User: A methionine on one of the target's helices lies among several aromatic rings of my 86-residue minibinder. The target is the UPF0342 protein EDD71_105161 from Clostridiaceae.

Target sequence: MSVYDKAHELARALKVAPEVVEYKRALDKIKANEKNKKMVDDFRNKQIEMYKLKMEGKEPSKEQMDAINNLMGIISLNSDIREFLGAEMRFSRLWEDIMKILGDAVDIDLDFGQNK

Starting binder: SFYYGYFAVLDAAAKFGADPKEFLAEVRAEIEEVSGSPDISYWSAEDYALGALRALEKFLDENPDKSDDLREVVREFWDEYDRLRQ

Predicted structure:
Amino acid sequence: MSVYDKAHELARALKVAPEVVEYKRALDKIKANEKNKKMVDDFRNKQIEMYKLKMEGKEPSKEQMDAINNLMGIISLNSDIREFLGAEMRFSRLWEDIMKILGDAVDIDLDFGQNK
Amino acid sequence: SFYYGYFAVLDAAAKFGADPKEFLAEVRAEIEEVSGSPDISYWSAEDYALGALRALEKFLDENPDKSDDLREVVREFWDEYDRLRQ
Repeated sequence: MSVYDKAHELARALKVAPEVVEYKRALDKIKANEKNKKMVDDFRNKQIEMYKLKMEGKEPSKEQMDAINNLMGIISLNSDIREFLGAEMRFSRLWEDIMKILGDAVDIDLDFGQNK
Repeated sequence: SFYYGYFAVLDAAAKFGADPKEFLAEVRAEIEEVSGSPDISYWSAEDYALGALRALEKFLDENPDKSDDLREVVREFWDEYDRLRQ
């Protein structure tokens, strides 16, 4: 029984996993609403800015904090965006868990060149 | 990120029957407490996640008949919060 046969079995299980199905459906709803898509993109860009500051050992300015916290207020009242961002977290957790299972099984140092 | 955990908690609370406006008000009260500030410009991503989690725990305590599924969800969110904080 090949490793490739098992990989295909995993792929079939992923296709029906609630985390994947819900994420795909929530993503489709975001894409169908240009205003919501723009807000999600803006939120993601602000997160990238915050991550970059953290990597540089810097604190965000009051203006940067005001901007993301104002956006948080708007997004928190939008059920489609809340659902999408929550679904993305659940999918990311599933994906990380799978990657950990595979990484533990092969027991190879896969973190060379990555320090987070 | 902590922000995504916050939104996942809000979505979970709604799916378990919490009123969105009432739950969000409770979340904001918890964020104010954990951040130490009523000024939202001082609220960090971690403050949002922790505040939402504390609010969800209160919702669980007030709704024991929703108990086993919601309790497991709360435990999973605390595990994720602890992982992100390290």

Model: That is target M72, which meets binder Y3, Y6 and F7 from helix 1 and Y48 from helix 3. Nothing here is measured: structures and effects on binding are all computed. Each step is compared with the baseline, the best design so far.

User: Is this binder improved by G5L? Its G5, in helix 1, only grazes target M89.

Model: It appears so in the prediction, and G5L enters the baseline. Leucine rests against M89, probably adding nonpolar contact that glycine cannot offer, although binder Y4 loses its hydrogen bond to target E88.

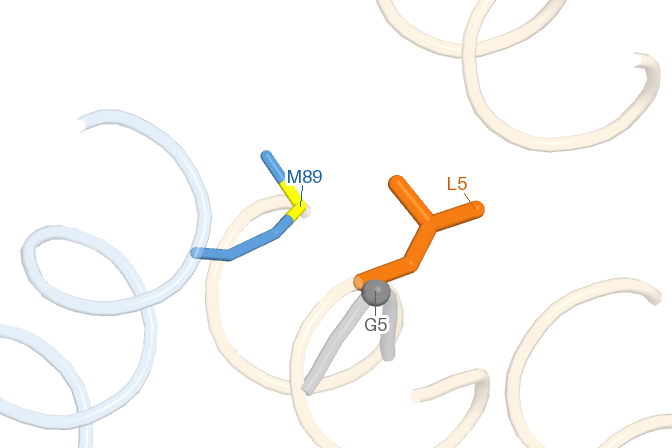
G5L beside target M89, with the old side chain gray, the new one orange and the target's residues blue. Throughout, dashed lines are the polar contacts of just the one model drawn; only those that persist from model to model count as bonds in the text.

User: Rate F7L, A8Q, D39E and E80Y together for affinity. In binder helix 1, F7 sits among target F43, M72, I75, R82 and L85, and A8 against G86 and M89. The binder's loop residue D39 is near target D66, and its E80, in helix 4, pairs with target R93.

Model: Negative, the model predicts, so the baseline stays. Binder L7 misses target F43, Q8 loses the close fit, and Y80 gives up the salt bridge, though E39 gains one with target K62. Looser helix 1 packing may be responsible, but no substitution is isolated.

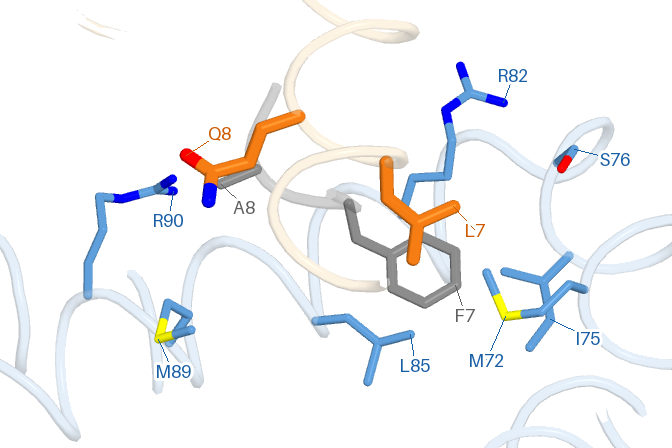
F7L and A8Q with target M72, I75, R82, L85, M89 and R90.

User: Does binding get worse or better with S1N? The binder's terminal S1 hydrogen-bonds to target Q47.

Model: Most likely neither, by the prediction, so serine stays. Asparagine only brushes Q47, suggesting that this hydrogen bond matters little.

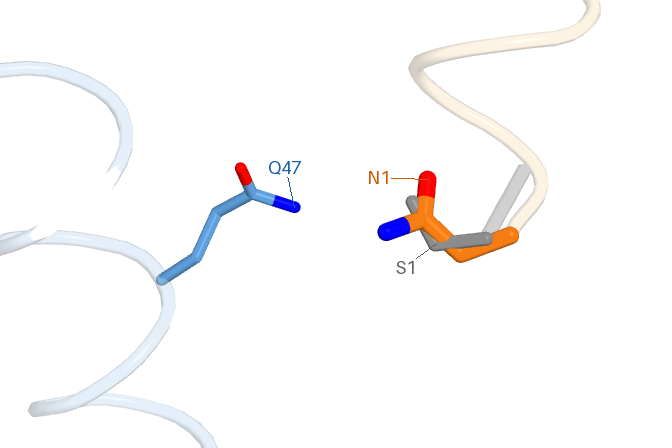
S1N beside target Q47.

User: What does Y6W do to affinity? Binder Y6, in helix 1, lies against target M72 and S76 and hydrogen-bonds to the serine.

Model: It sharply lowers predicted affinity and is dropped. Tryptophan touches both residues but loses the hydrogen bond. The tyrosine hydroxyl probably matters, and the larger ring may also fit poorly.

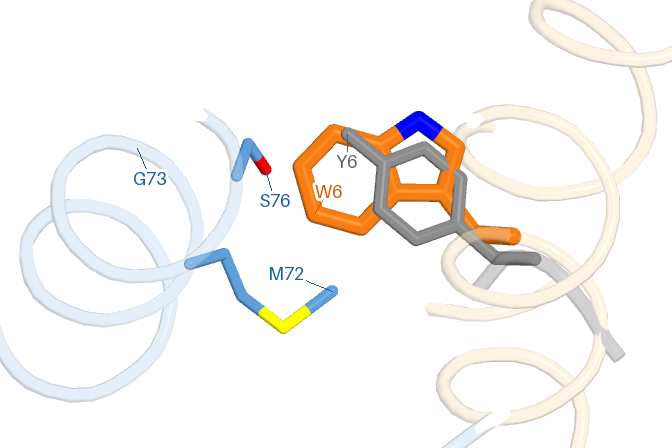
Y6W with target M72, G73 and S76.

User: I'm thinking about A8V, where binder helix 1 meets target G86 and M89. Worth it?

Model: Probably not; binding is predicted to fall, so alanine stays. Valine keeps both contacts, but binder D11 comes away from target E83. Glycine lets helices approach closely, and a branched side chain may hinder that.

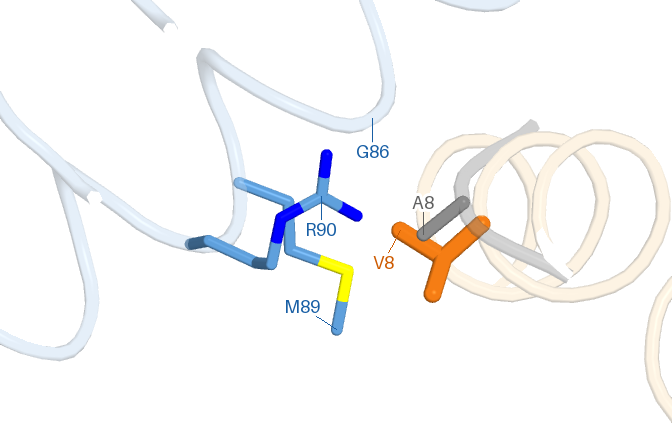
A8V with target G86, M89 and R90.

User: How would S1G, Y3L, F7W and R28Y change the interaction? Binder S1 bonds to target Q47, Y3 touches target F43, Q47, I68 and M72, and F7 occupies its largely nonpolar patch. Binder R28, in helix 2, skims target G73.

Model: They would greatly weaken it in the model, so none is kept. Binder G1 has no stable contact, L3 makes only glancing ones, and W7 loses target F43 and R82 while reaching S76. Binder Y28 bonds to the G73 backbone, but Y4 leaves target F43 and L85. Disrupted aromatic packing is a plausible shared cause.

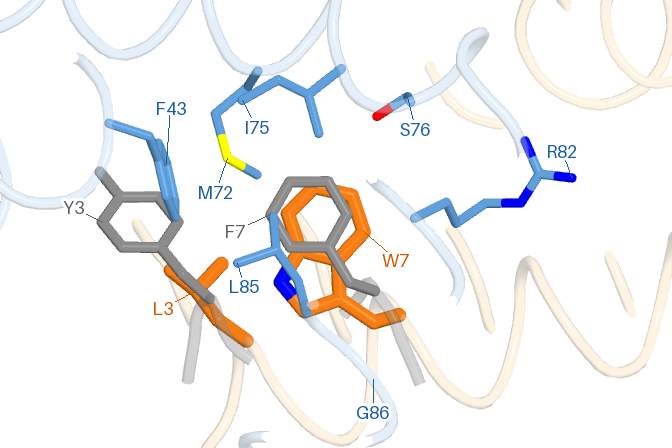
F7W and Y3L with target F43, M72, I75, S76, R82 and L85.

User: Is the binder improved by D39E alone? That loop aspartate sits near the like charge of target D66.

Model: It appears not; predicted binding is about the same, and aspartate stays. Glutamate forms a salt bridge with target K62, but such pairs may gain little where water competes for the charges.

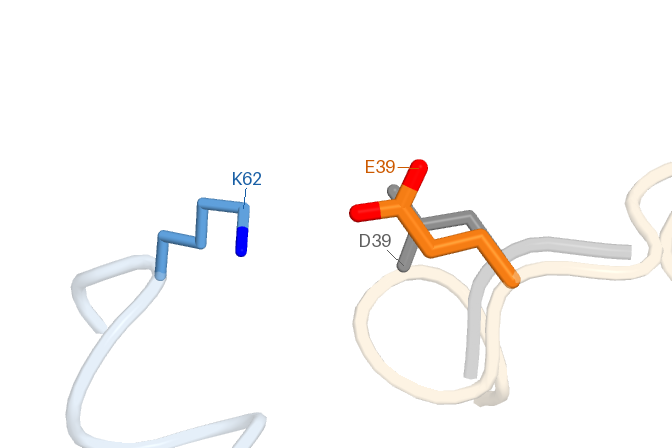
D39E beside target K62.

User: Rate I40S as positive, negative or null. This binder loop residue leans on target N69 and shares a backbone hydrogen bond with it.

Model: Null is the prediction, leaving the baseline alone. Serine keeps the backbone bond but loses the packing, and binder W43 loses its own bond to N69. The loop seems tolerant of small losses.

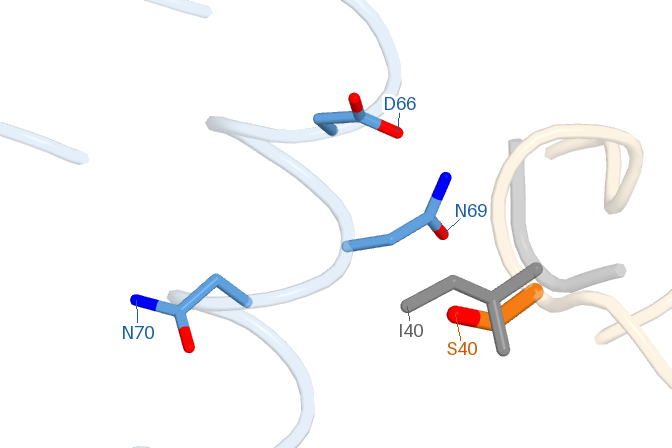
I40S with target D66, N69 and N70.

User: Is binding worse or better with F7V, A8E, R28D and F77V? Binder F7 and A8 cover the surface from target F43 to M89, while binder R28 and, in helix 4, F77 lightly touch target G73 and M89 respectively.

Model: Far worse, the model predicts, and the set is discarded. Binder V7 retains only target R82 and L85. Binder E8 touches target M89 and pairs with R93, while D28 and V77 find no lasting partner. Losing the ring at position 7 probably hurts, though the substitutions cannot be separated.

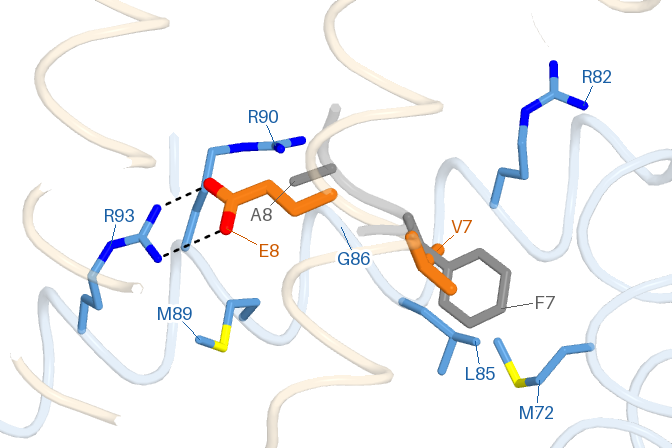
F7V and A8E with target M72, R82, L85, G86, M89 and R93.

User: What does R83K do to affinity? Binder R83, in helix 4, lies against target R93 and forms a salt bridge with target D97.

Model: Nothing meaningful; predicted affinity holds steady, and arginine stays. Lysine loses the packing and the bridge while remaining near R93, so those contacts seem to contribute little.

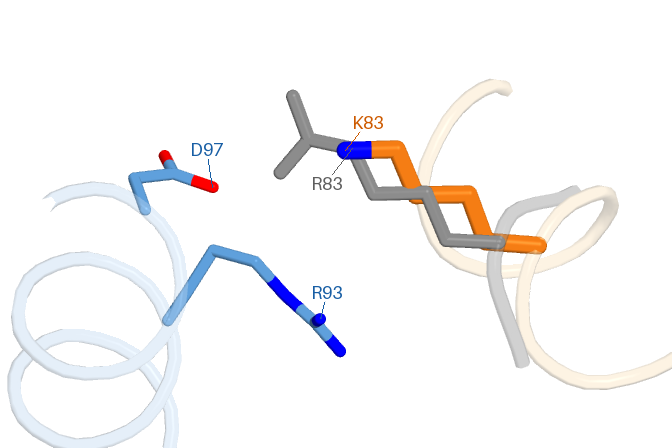
R83K with target R93 and D97.

User: Is Y3H worth it? In helix 1, binder Y3 contacts target F43, Q47, I68 and M72.

Model: Probably, yes. A gain in binding is predicted, and Y3H joins G5L in the baseline. Histidine keeps all those contacts except Q47, and binder D39 gains a salt bridge with target K62. A smaller ring may fit more comfortably, though the contacts leave the reason open.

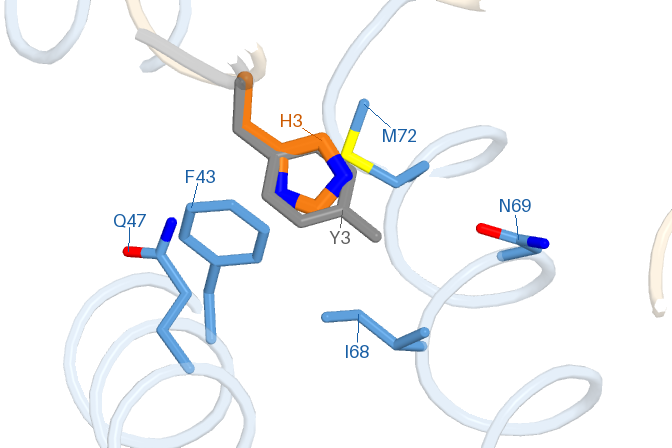
Y3H with target F43, Q47, I68, N69 and M72.

User: How would A14D change the interaction? Binder A14, in helix 1, just reaches target R82.

Model: It likely wouldn't change it, according to the model, so the baseline stands. Aspartate pairs with R82 and binder D11 with target R90, while binder R83 loses its bridge to target D97. These changes may offset one another.

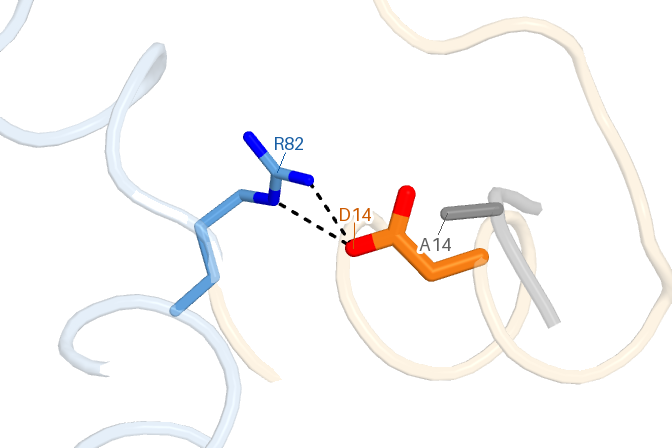
A14D beside target R82.

User: Is the binder improved by A14D together with K15R, P20I and E80Y? Its A14 and, in helix 2, P20 both graze target R82. Its K15, in helix 1, is near target R90, and its E80 touches target M89 and pairs with R93.

Model: It appears so; predicted binding improves, and all four enter the baseline. Binder D14 pairs with target R82, I20 presses against that same arginine, and R15 remains near target R90. Binder Y80 lies along target M89 and R93 and hydrogen-bonds to E96, while binder F77 takes over from L5 against M89. Added packing may explain the gain, but no substitution can claim it: A14D alone is neutral, and E80Y also appears in an earlier losing set.

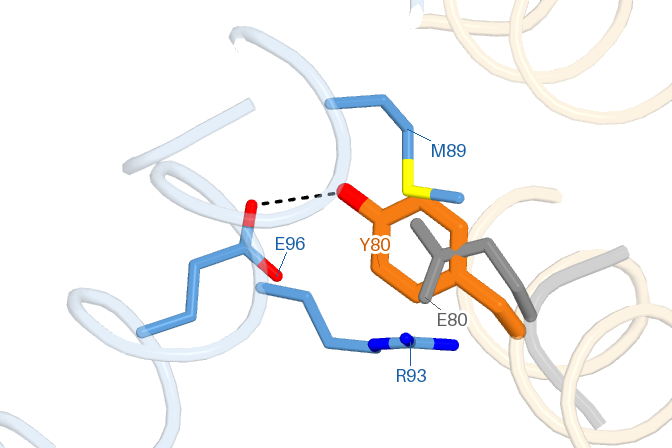
E80Y with target M89, R93 and E96.

User: Rate H3M, S41W, R83D and Q86D for affinity. Binder H3 touches target F43, I68 and M72, and loop residue S41 bonds to target K62. Binder R83 now pairs with target E96 and D97, while the binder's terminal Q86 has no regular partner.

Model: Strongly negative in the prediction, so none carries forward. Binder M3 keeps only target M72, and W41 rests on target K62 and M65 without the hydrogen bond. Binder D83 switches to target R93, and D86 stays free. Losing the ring beside F43 may contribute, but its share is unknown.

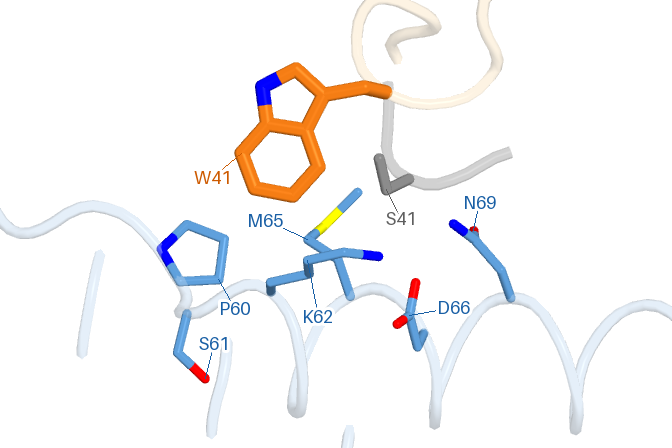
S41W with target K62, M65, D66 and N69.

User: Does binding get worse or better with I20R? Binder I20, in helix 2, rests against target R82.

Model: Worse, most likely, as modelled, so isoleucine stays. Arginine replaces that packing with a positive charge close to R82, which probably repels it.

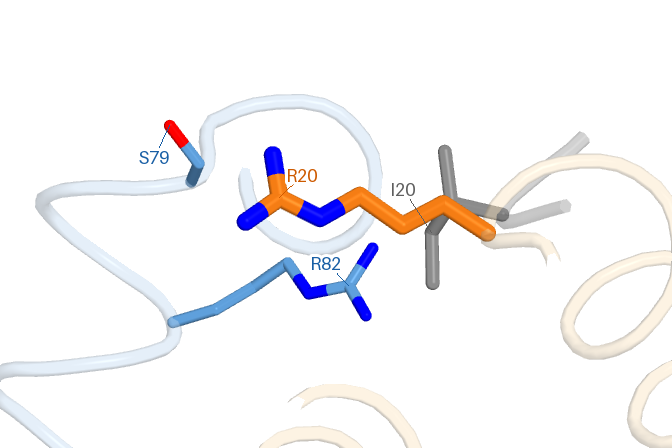
I20R with target S79 and R82.

User: What does H3W do to affinity? The binder's helix 1 histidine sits against target F43, I68 and M72.

Model: It is predicted to lower it, and histidine remains. Tryptophan keeps those contacts and adds target Q47, much like the original tyrosine. Both larger rings trail histidine, suggesting that fit matters more here than reach.

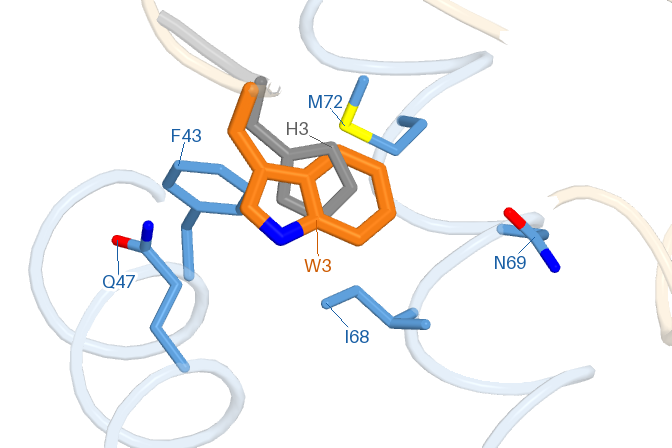
H3W with target F43, Q47, I68, N69 and M72.

User: I'm thinking about S1A, as the binder's first residue now only brushes target Q47. Worth it?

Model: Not for binding; no change is expected, and serine stays. Alanine makes no consistent contact, which again suggests that this end contributes little.

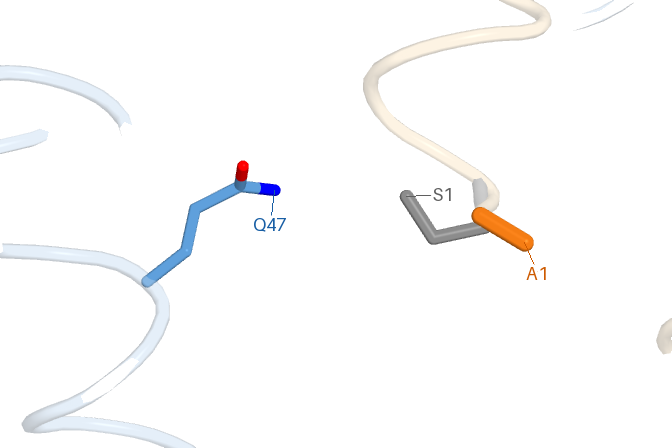
S1A beside target Q47.

User: How would Y80R change the interaction? Binder Y80, in helix 4, covers target M89 and R93 and hydrogen-bonds to E96.

Model: It would weaken it, by the prediction, so tyrosine is kept. Arginine forms a salt bridge with E96 but loses the packing, and binder R83 loses its own bridge to E96. The new charge pair apparently cannot make up for those losses.

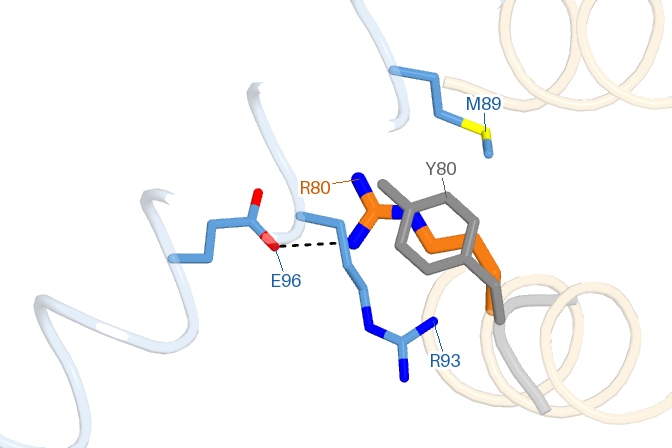
Y80R with target M89, R93 and E96.

User: Is the binder improved by R15Q? Its R15, in helix 1, sits near the positive charge of target R90.

Model: It appears not; predicted binding hardly moves, and arginine stays. Glutamine removes the like charge without finding a stable contact, so any repulsion there is probably mild.

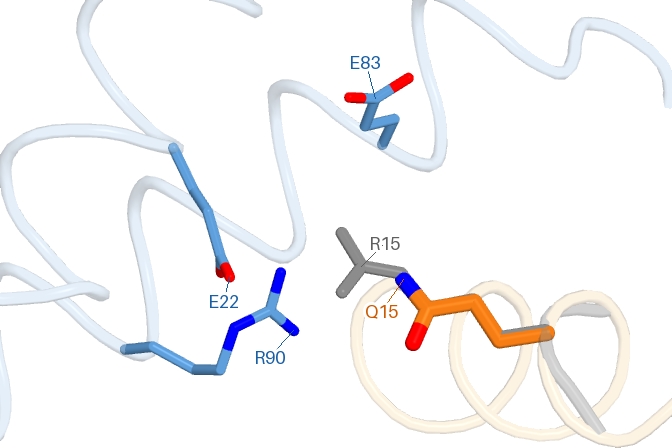
R15Q with target E22, E83 and R90.

User: Which design comes out best, and what does this target want from a binder?

Model: The best carries G5L, Y3H, A14D, K15R, P20I and E80Y. It is predicted to bind far better than the start, with a confidently modelled interface.

Final binder: SFHYLYFAVLDAADRFGADIKEFLAEVRAEIEEVSGSPDISYWSAEDYALGALRALEKFLDENPDKSDDLREVVREFWDYYDRLRQ

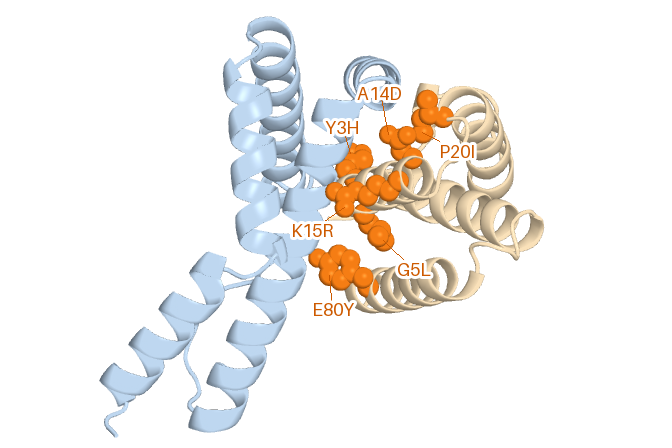
The whole final complex, with the target pale blue, the binder pale orange and side chains that differ from the start as orange spheres.

The predictions favor an interface carried by well-fitted rings on binder helix 1. Position 3 does best with compact histidine against target F43, I68 and M72. Position 6 prefers tyrosine, which bonds to target S76, and position 8 prefers small alanine opposite target G86. Binder Y4 and F7 both span target F43 and L85, although Y4 is never varied and F7 is replaced only within sets, all of which lose.

Around that core, the predictions favor nonpolar isoleucine at binder position 20 against target R82, and tyrosine at 80 across target M89, R93 and E96. Leucine beats glycine at position 5, though its packing on M89 does not persist in the final design. Binder positions 1, 14, 15, 39, 40 and 83 tolerate the single substitutions tried, and an extra salt bridge alone brings no clear predicted gain.

The predictions argue against tryptophan at binder positions 3 and 6, added bulk at 8, positive charge at 20, and trading the ring at 80 for a charge pair.